# Fitting a minibinder to a metallophosphoesterase surface

The binder covered a patch of short helices and connecting loops on its target, a metallophosphoesterase. Leucines, alanines and aromatic side chains made up much of this surface, with polar and charged residues around them.

Target sequence: MATKTTVILPDIQYPFHDALVLSKITKAILDIQPDHIFQIGDAIDFPQVSRWTKGTAGEYAPTLQKHIDGFKGVLMRLREAAPKATITWLEGNHDLRLRDFVQQYAAPLRTLDALTTENLFDLETYKVDYVRGPVRVATNTYAVHGHEAPGYASTPQAWDTKFGKRYGTDKNIIFGHTHQPYLLTKAFGFDGKVTPRFTMNVGSIMDPVRATYVKDGAVNWVMSFALLRDDGKRVYPELITMVDRGFWLNGVKY

Starting 89-residue minibinder: KKKKYKLKVKFGGKTFSFDISPDSTEEEMKKLDKEFEELIKEMKKHAPKIKADDDDDDDDDREEKYIILIILIELLQLVYRILKRAYRS

Structure prediction before any mutation:
């Protein structure tokens, strides 16, 4: 069998994710047994050490250990669901909040191996690879979190142009970060030769009710994740969006 | 793949040193546990002093310093737990 499947998990930002939705995605992983599970970054939020949550930081202290242990539980359940899959965690900007805090307030500790993501989350136990982007996830397909490309971009086309300038136009790009899911499909052609490409934002599974970033009470996002099917020549992306915390995959409703 | 770890912390005019290796004895580890407990105790004594300083104009700054100290204590506890894995993990 030459066809490979990859489940792309979006921004989770533990503990602000929708736990029911994550459990349903984990069930789908158990059912389909993908070859690869790839988390697109911002797996954990670290509100305790964020300058943006300074006024509410006291509500989260001391919960750093609790949040680390809780996300380890997520990793454990993913590993249990897919014993043979590779699991990769791409570094996102929220995942770096603790390191940034250490650099600012505890600089002598910044080089300790104990404070690496690998050791904090005991990633060896779950056989999870922690990586920095860009990372190849499938044939001619690369993942970045999205924070690495500075500058303003508000539309799928603007992001596609930004990535084309930074990484080249000859690749498929998958990212997260903005929590706005979309799949932009294009064909590049010259002189009768047409080559398909896509850029995909995999969205997020942050719980809209628990999102502290929307203060006016307006919530307008859709939770999502993605599946890549790779036959060695082409990648066939599937962006899966939630309706009422449910979704369909392979004819099965979750 | 076992590693030796050395952690040195200066707080309150005192220096606390933690030298942990796969070759550490049980008695050496008990001594280090007591030294770590004393470090945390000393840091916790400092927390009430930060909060008790009565400067109305600096309430946000004082709350920030208190929260930072509590997070640093939690960080050191996490680090120590992980370093102890070098000892008979």
């Amino acid at each position: 069998m030459a066809t490979k499947t990859t489940v792309i998990l979006p921004d989770i930002q533990y503990p602000f994710h929708d736990a029911l939705v994550l459990s349903k995605i984990t069930k789908a992983i158990l059912d389909i047994q993908p070859d690869h599970i790839f988390q697109i970054g911002d797996a954990i939020d670290f509100p305790q050490v964020s300058r943006w949550t300074k006024g509410t930081a006291g509500e989260y202290a001391p919960t750093l250990q609790k949040h680390i242990d809780g996300f380890k539980g997520v990793l454990m359940r993913l590993r249990e669901a897919a014993p043979k899959a590779t699991i990769t965690w791409l570094e996102g900007n929220h995942d770096l909040r603790l390191r940034d805090f250490v650099q600012q307030y505890a600089a002598p500790l910044r080089t300790l191996d104990a404070l690496t993501t690998e050791n904090l989350f005991d990633l060896e136990t779950y056989k999870v690879d922690y990586v920095r982007g860009p990372v190849r996830v499938a044939t001619n397909t690369y993942a970045v979190h999205g924070h690495e490309a500075p500058g303003y971009a508000s539309t799928p086309q603007a992001w596609d142009t930004k990535f084309g300038k930074r990484y080249g136009t000859d690749k498929n790009i998958i990212f997260g970060h903005t929590h706005q899911p979309y799949l932009l499909t294009k064909a590049f052609g010259f002189d009768g030769k047409v080559t398909p490409r896509f850029t995909m934002n995999v969205g997020s599974i942050m719980d809209p009710v628990r999102a502290t970033y929307v203060k006016d009470g307006a919530v307008n996002w859709v939770m999502s994740f993605a599946l890549l099917r790779d036959d060695g020549k082409r990648v066939y992306p599937e962006l899966i969006t939630m309706v009422d915390r449910g979704f369909w995959l392979n004819g099965v409703k979750y | 793949k076992k590693k030796k770890y050395k952690l040195k912390v200066k707080f309150g005019g005192k220096t606390f040193s933690f030298d942990i290796s796969p070759d550490s004895t049980e008695e050496e580890m008990k001594k280090l546990d007591k030294e770590f407990e004393e470090l945390i105790k000393e840091m916790k004594k400092h927390a009430p002093k930060i909060k008790a300083d009565d400067d109305d104009d600096d309430d946000d700054d004082r709350e920030e310093k208190y929260i930072i100290l509590i997070i640093l204590i939690e960080l050191l506890q996490l680090v120590y737990r992980i370093l102890k894995r070098a000892y008979r993990s």

At the start, the binder's second helix made nearly all the contacts. It ran from target K54 and Y105, past F101 and L64, to N119 and D122. Each candidate was made from the current lead, the best design up to that point, and compared with it. All structures and statements about binding here come from computation, not from experiments.

## Candidate 1: V79A

V79A was predicted to bind more tightly and became the current lead. On the binder's second helix, valine 79 had rested against target L112 and L115. Alanine kept only L115, but one turn along, binder L83 picked up target A114. The smaller side chain may have let this stretch of helix settle more comfortably against the surface.

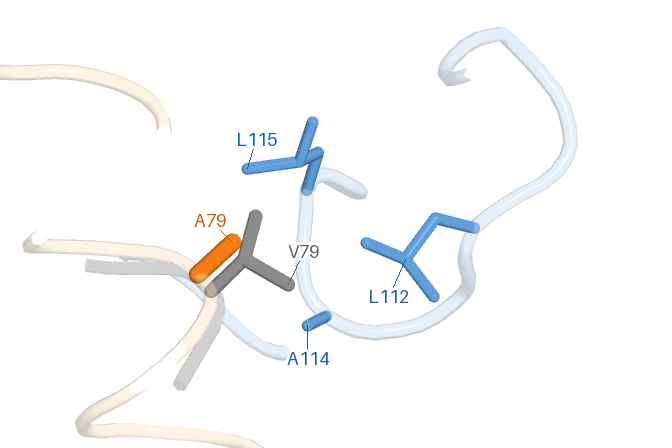
V79A beside target L112, A114 and L115, with the old side chain gray, the new one orange and target residues blue. Dashes in these pictures mark polar contacts in a single prediction; the discussion ignores those that don't recur across predictions.

## Candidate 2: Y5L/I71L/L78I

Tighter binding was predicted for Y5L/I71L/L78I, and all three mutations were carried forward. The clearest change was at binder position 71, where isoleucine had touched only target F101 and leucine also reached Q48, A61 and L64. Leucine branches farther from the backbone, which may have suited this recess.

Binder I78 kept the old leucine's contacts with target L64 and Q65, while loop position 5 went from grazing target D113 to grazing L112. Binder L83 gained target L112, and binder K3 lost its salt bridge to D113. Position 71 was a plausible source of the gain, but it was not tested alone.

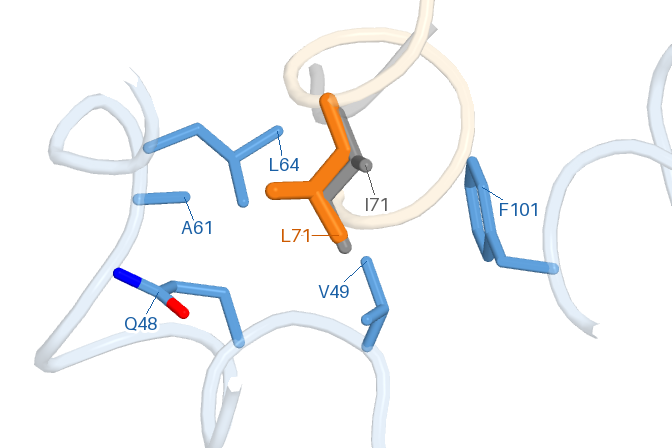
I71L among target Q48, V49, A61, L64 and F101.

## Candidate 3: F18Q/D53K/E64K/L72M

F18Q/D53K/E64K/L72M was predicted to bind about as tightly as the current lead, which stayed in place. Binder positions 18 and 53 had no lasting target contact before or after. E64K gave up packing and a salt bridge with target K54, while L72M moved from target F101 to A106, P108 and L109.

The binder also shifted on the surface. Its L75 gained target L64 and L109, its L7, I82 and L83 each lost a contact, and its R85 came near the like-charged target K72. Gains and losses may have cancelled.

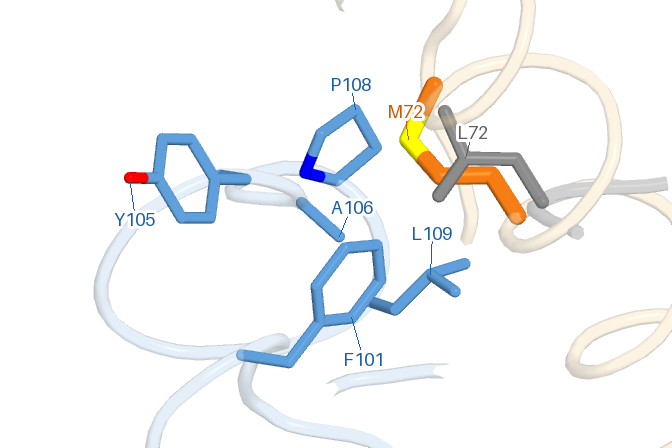
L72M with target F101, Y105, A106, P108 and L109.

## Candidate 4: E74Q/L75W

E74Q/L75W was predicted to bind far more weakly and was dropped. The variant could not be placed reliably on the target, so only the old contacts offered clues. Binder E74 had lain against target P62, T63 and L64 and hydrogen-bonded to the backbone of T63, L64 and Q65. Those residues begin a helix, where exposed backbone NH groups generally welcome a negative charge, and glutamine is neutral. Binder L75 had fitted against target L98 and L115, where tryptophan may have been too bulky.

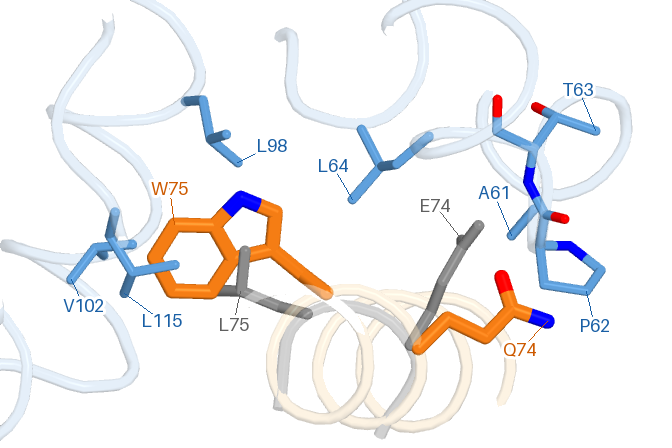
E74Q/L75W laid onto the earlier design's pose, near target P62, T63, L64, L98 and L115.

## Candidate 5: E74D/I78V/A79G

Much weaker binding was predicted for E74D/I78V/A79G, which had no dependable docked structure and was set aside. Every mutation shortened a binder side chain. Aspartate kept the charge at 74 but may not have reached the target backbone. Valine offered less surface to target L64 and Q65, and glycine removed the methyl group that had touched L115 while probably loosening the helix.

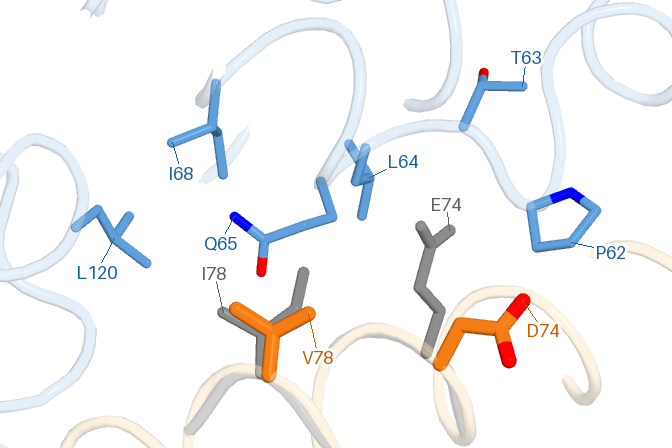
E74D and I78V overlaid on the earlier design's pose, with target P62, T63, L64, Q65 and I68.

## Candidate 6: L5T/L72P/E74Y/L75Q

L5T/L72P/E74Y/L75Q was predicted to bind far more weakly, and the current lead was kept. How it would sit on the target remained uncertain. Proline at binder position 72, formerly against target F101, probably disturbed the helix. Tyrosine removed the carboxylate at 74, and glutamine put a polar group where leucine had met target L98 and L115. Binder L5 had only brushed target L112, making its replacement a less likely cause.

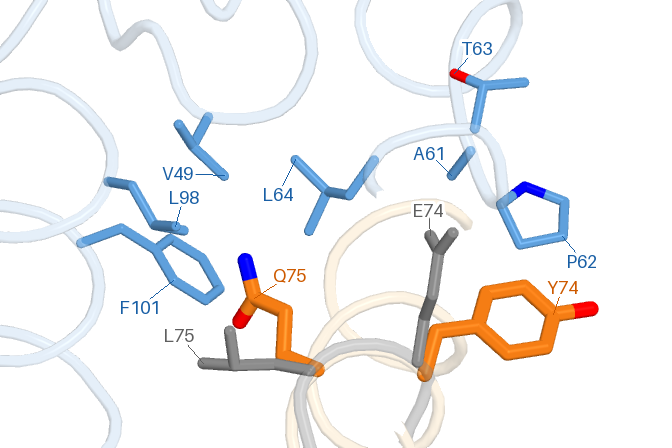
E74Y and L75Q superimposed on the earlier design's pose, near target P62, T63, L64, L98 and F101.

## Candidate 7: I67L/L71I/L76V/I82L

I67L/L71I/L76V/I82L was predicted to bind more weakly and was not kept. Returning binder position 71 to isoleucine preserved target Q48 and F101 but lost A61 and L64. Leucine at 82 held target A114 and L120 but lost N119. Position 67 still met target A57, and 76 still only grazed L109. Binder L7 and L83 also lost their contacts with target L109 and L112, respectively.

All four swaps were conservative, so side-chain shape seemed to matter. The result agreed with candidate 2 in favoring leucine at 71, again without isolating it.

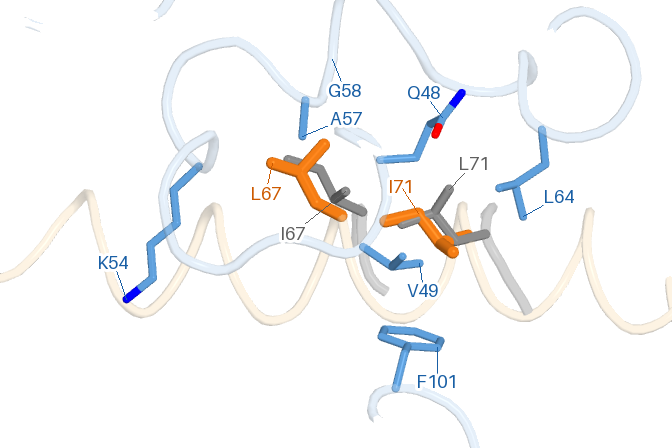
L71I and I67L beside target Q48, V49, A57, L64 and F101.

## Candidate 8: L72F/E74N

For L72F/E74N, the prediction was much weaker binding, and neither mutation was retained. No trustworthy arrangement of the complex emerged. Asparagine is both shorter than glutamate and uncharged, so binder position 74 probably lost its hold on the backbone of target T63 to Q65. Phenylalanine at 72 kept the hydrophobic character of the leucine that had met target F101, though its rigid ring may have been hard to accommodate.

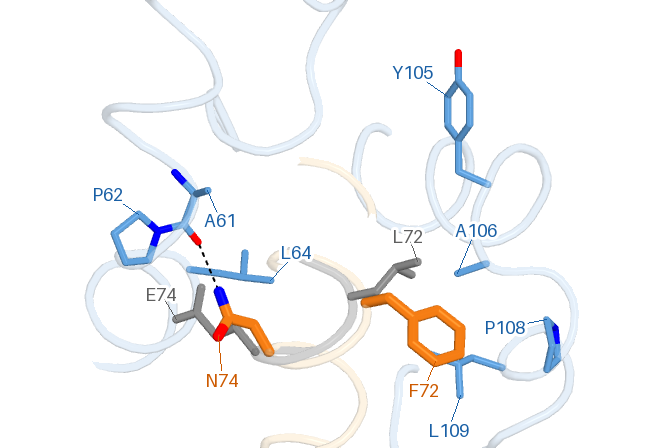
E74N and L72F near target P62, L64, Y105, A106, P108 and L109.

## Candidate 9: K10E/L72M/L75I/I82V

K10E/L72M/L75I/I82V was predicted to bind more tightly and took over as the current lead. Isoleucine at binder position 75 kept target L98 and L115 and added F101 and V102, apparently filling the hydrophobic center better. Methionine at 72 left target F101 for A106. Valine at 82 held A114 and N119 but not L120, and strand position 10 had no persistent contact either way.

Elsewhere, binder L71 gained target V49, binder I78 gained target I68, and binder L7 moved from target L109 to L112. Binder E74 stopped packing against target T63, and binder L83 lost L112. L72M had also appeared in candidate 3 without a net gain, but with different companions, so its own contribution remained unclear.

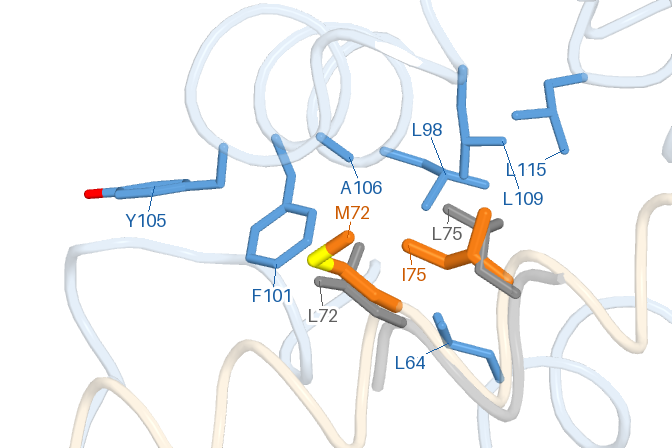
L75I and L72M with target L98, F101, A106, L109 and L115.

## Candidate 10: L7F/F11Y

With L7F/F11Y, binding was predicted to be tighter, and this became the current lead. Both mutations lay on the binder's first strand. Phenylalanine at 7 kept the contact with target L112, and tyrosine at 11 reached P108, where the old phenylalanine had no regular partner. Binder V9 also gained target L112, and binder M72 gained P108 and L109. Together the mutations seemed to help the strand cover this hydrophobic edge alongside the helix.

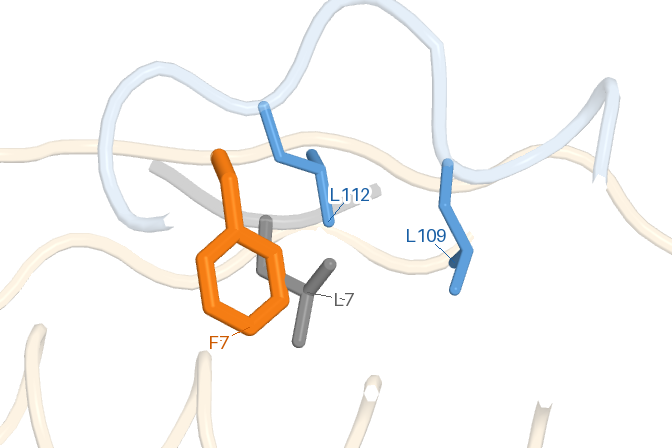
L7F next to target L109 and L112.

## Candidate 11: E74F/L76W/I78H/V82I

E74F/L76W/I78H/V82I was predicted to bind far more weakly and was discarded. Its placement was too uncertain to read new contacts from. Phenylalanine at binder position 74 could not supply glutamate's hydrogen bonds to the target backbone. Histidine brought a polar ring to where binder I78 had met target L64, Q65 and I68, and tryptophan added bulk at 76, beside target L109. V82I merely restored a residue that earlier leads had carried against target A114, N119 and L120.

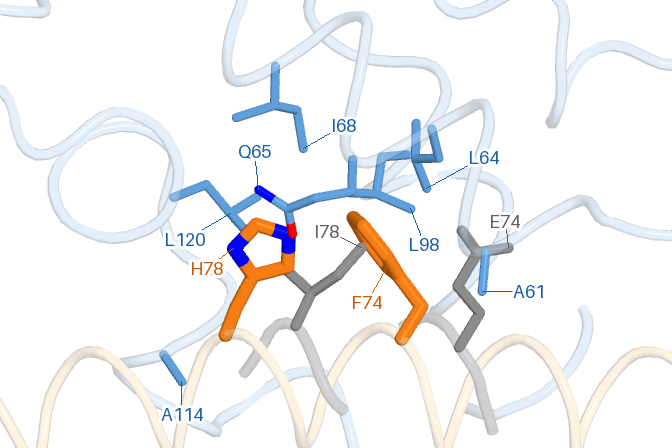
E74F and I78H near target A61, L64, Q65, I68 and L120.

## Candidate 12: E63K

E63K left predicted binding essentially unchanged, so the current lead stood. Binder E63 had packed and formed a salt bridge with target K54, whereas lysine made no stable contact. The neighboring binder E64 took over the salt bridge, although it and binder I68 lost target W52. A spare acidic residue nearby may explain why this end of the helix tolerated a charge reversal.

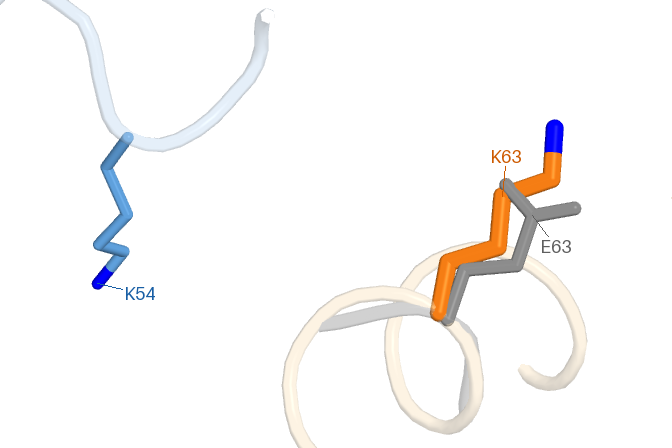
E63K beside target K54.

## Candidate 13: L71K/E74K/I78A

Far weaker binding was predicted for L71K/E74K/I78A, and it went no further. No convincing docking was found. Lysine at binder position 71 put a charge where leucine had met target V49 and F101. Lysine at 74 reversed the charge facing the start of the target helix, and alanine at 78 removed most of the side chain that had covered target L64, Q65 and I68. Any of these could have been costly.

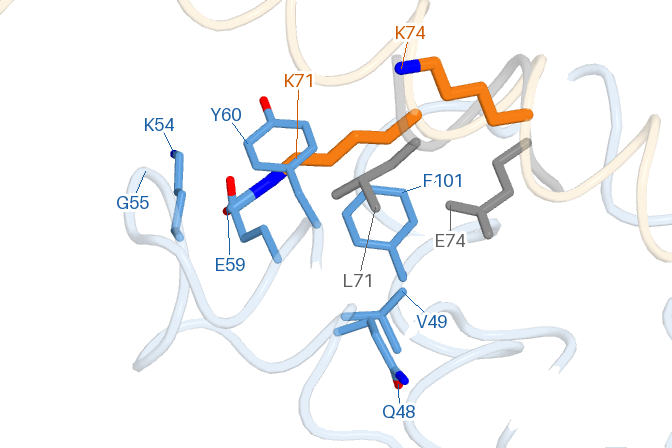
L71K and E74K with target Q48, V49, K54, Y60 and F101.

## Candidate 14: E74D/L76F/I78S/R81K

E74D/L76F/I78S/R81K was predicted to bind much more weakly and did not replace the current lead. Its position on the target was unresolved. Aspartate again shortened binder position 74, and serine left 78 small and polar against target L64 and I68. Lysine may not have reproduced binder R81's hydrogen bond and packing with target Q65, while phenylalanine enlarged position 76 beside target L109.

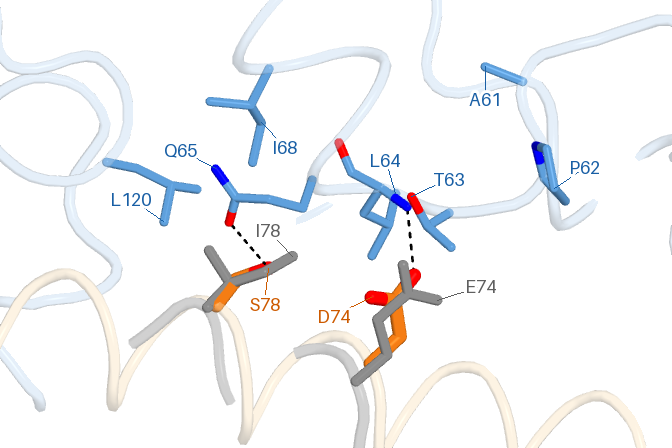
E74D and I78S near target P62, T63, L64, Q65 and I68.

## Candidate 15: K2R/E74Q/I78V/V82T

K2R/E74Q/I78V/V82T was predicted to bind far more weakly and was not adopted. Here the new contacts could be inspected. Binder Q74 touched target A61 but had lost glutamate's packing with P62 and L64 and its backbone hydrogen bonds to T63 and L64. Binder R2 lost lysine's salt bridge to target D122 and hydrogen bond to T125. Valine at 78 kept isoleucine's partners, while threonine at 82 lost target L120.

Binder L5, V9 and Y11 also lost target A114, L112 and P108, respectively. New contacts from binder L71 to target Q48 and from binder R81 to target D69 apparently did not compensate.

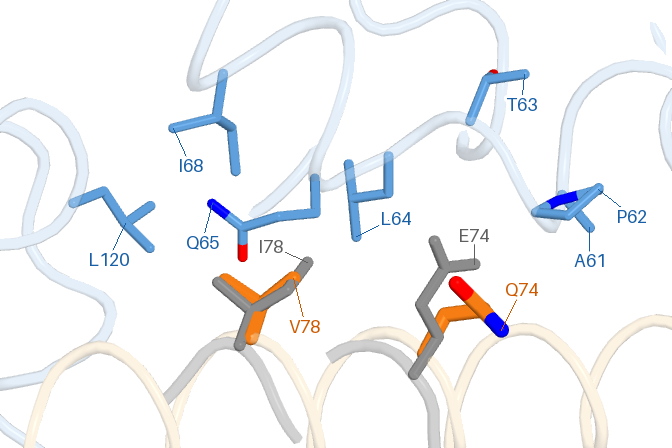
I78V and E74Q with target A61, P62, T63, L64, Q65 and I68.

## The best design

Candidate 10 was the best overall. It carried Y5L/L7F/K10E/F11Y/I71L/L72M/L75I/L78I/V79A/I82V and was predicted to bind far more tightly than the starting design, with a confidently modelled interface.

Final sequence: KKKKLKFKVEYGGKTFSFDISPDSTEEEMKKLDKEFEELIKEMKKHAPKIKADDDDDDDDDREEKYIILILMIEILQIAYRVLKRAYRS

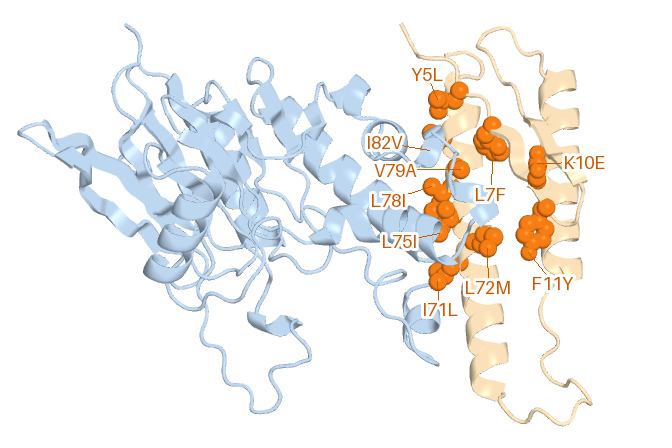
The whole final complex, with the target pale blue, the binder pale orange and side chains that differ from the start as orange spheres.

## What this target wants from a binder

The predictions favored glutamate at binder position 74, hydrogen-bonded to the backbone of target T63 and L64. Every candidate that replaced it was predicted to bind far more weakly, even with aspartate or glutamine, suggesting that both length and charge mattered. It was never mutated alone, however, so this remained an inference.

Around it, the predictions favored medium-sized hydrophobic side chains: binder L71 against target V49 and F101, binder I75 among target L64, L98, F101, V102, L109 and L115, and binder I78 against target L64, Q65 and I68. Alanine was preferred to valine at binder position 79, the only gain traced to a single mutation, and binder V82 sat against target A114, N119 and L120. Binder F7, V9, Y11 and M72 extended the nonpolar coverage over target P108, L109 and L112.

At the rim, the best design paired binder K2 with target D122 and binder R81 with target Q65, while the acidic residues facing target K54 appeared able to cover for one another. The changes to avoid, judging from the combinations tried, were replacing binder E74, putting polar, charged or bulky groups at 71, 75 or 78, and introducing proline or glycine into the contact helix.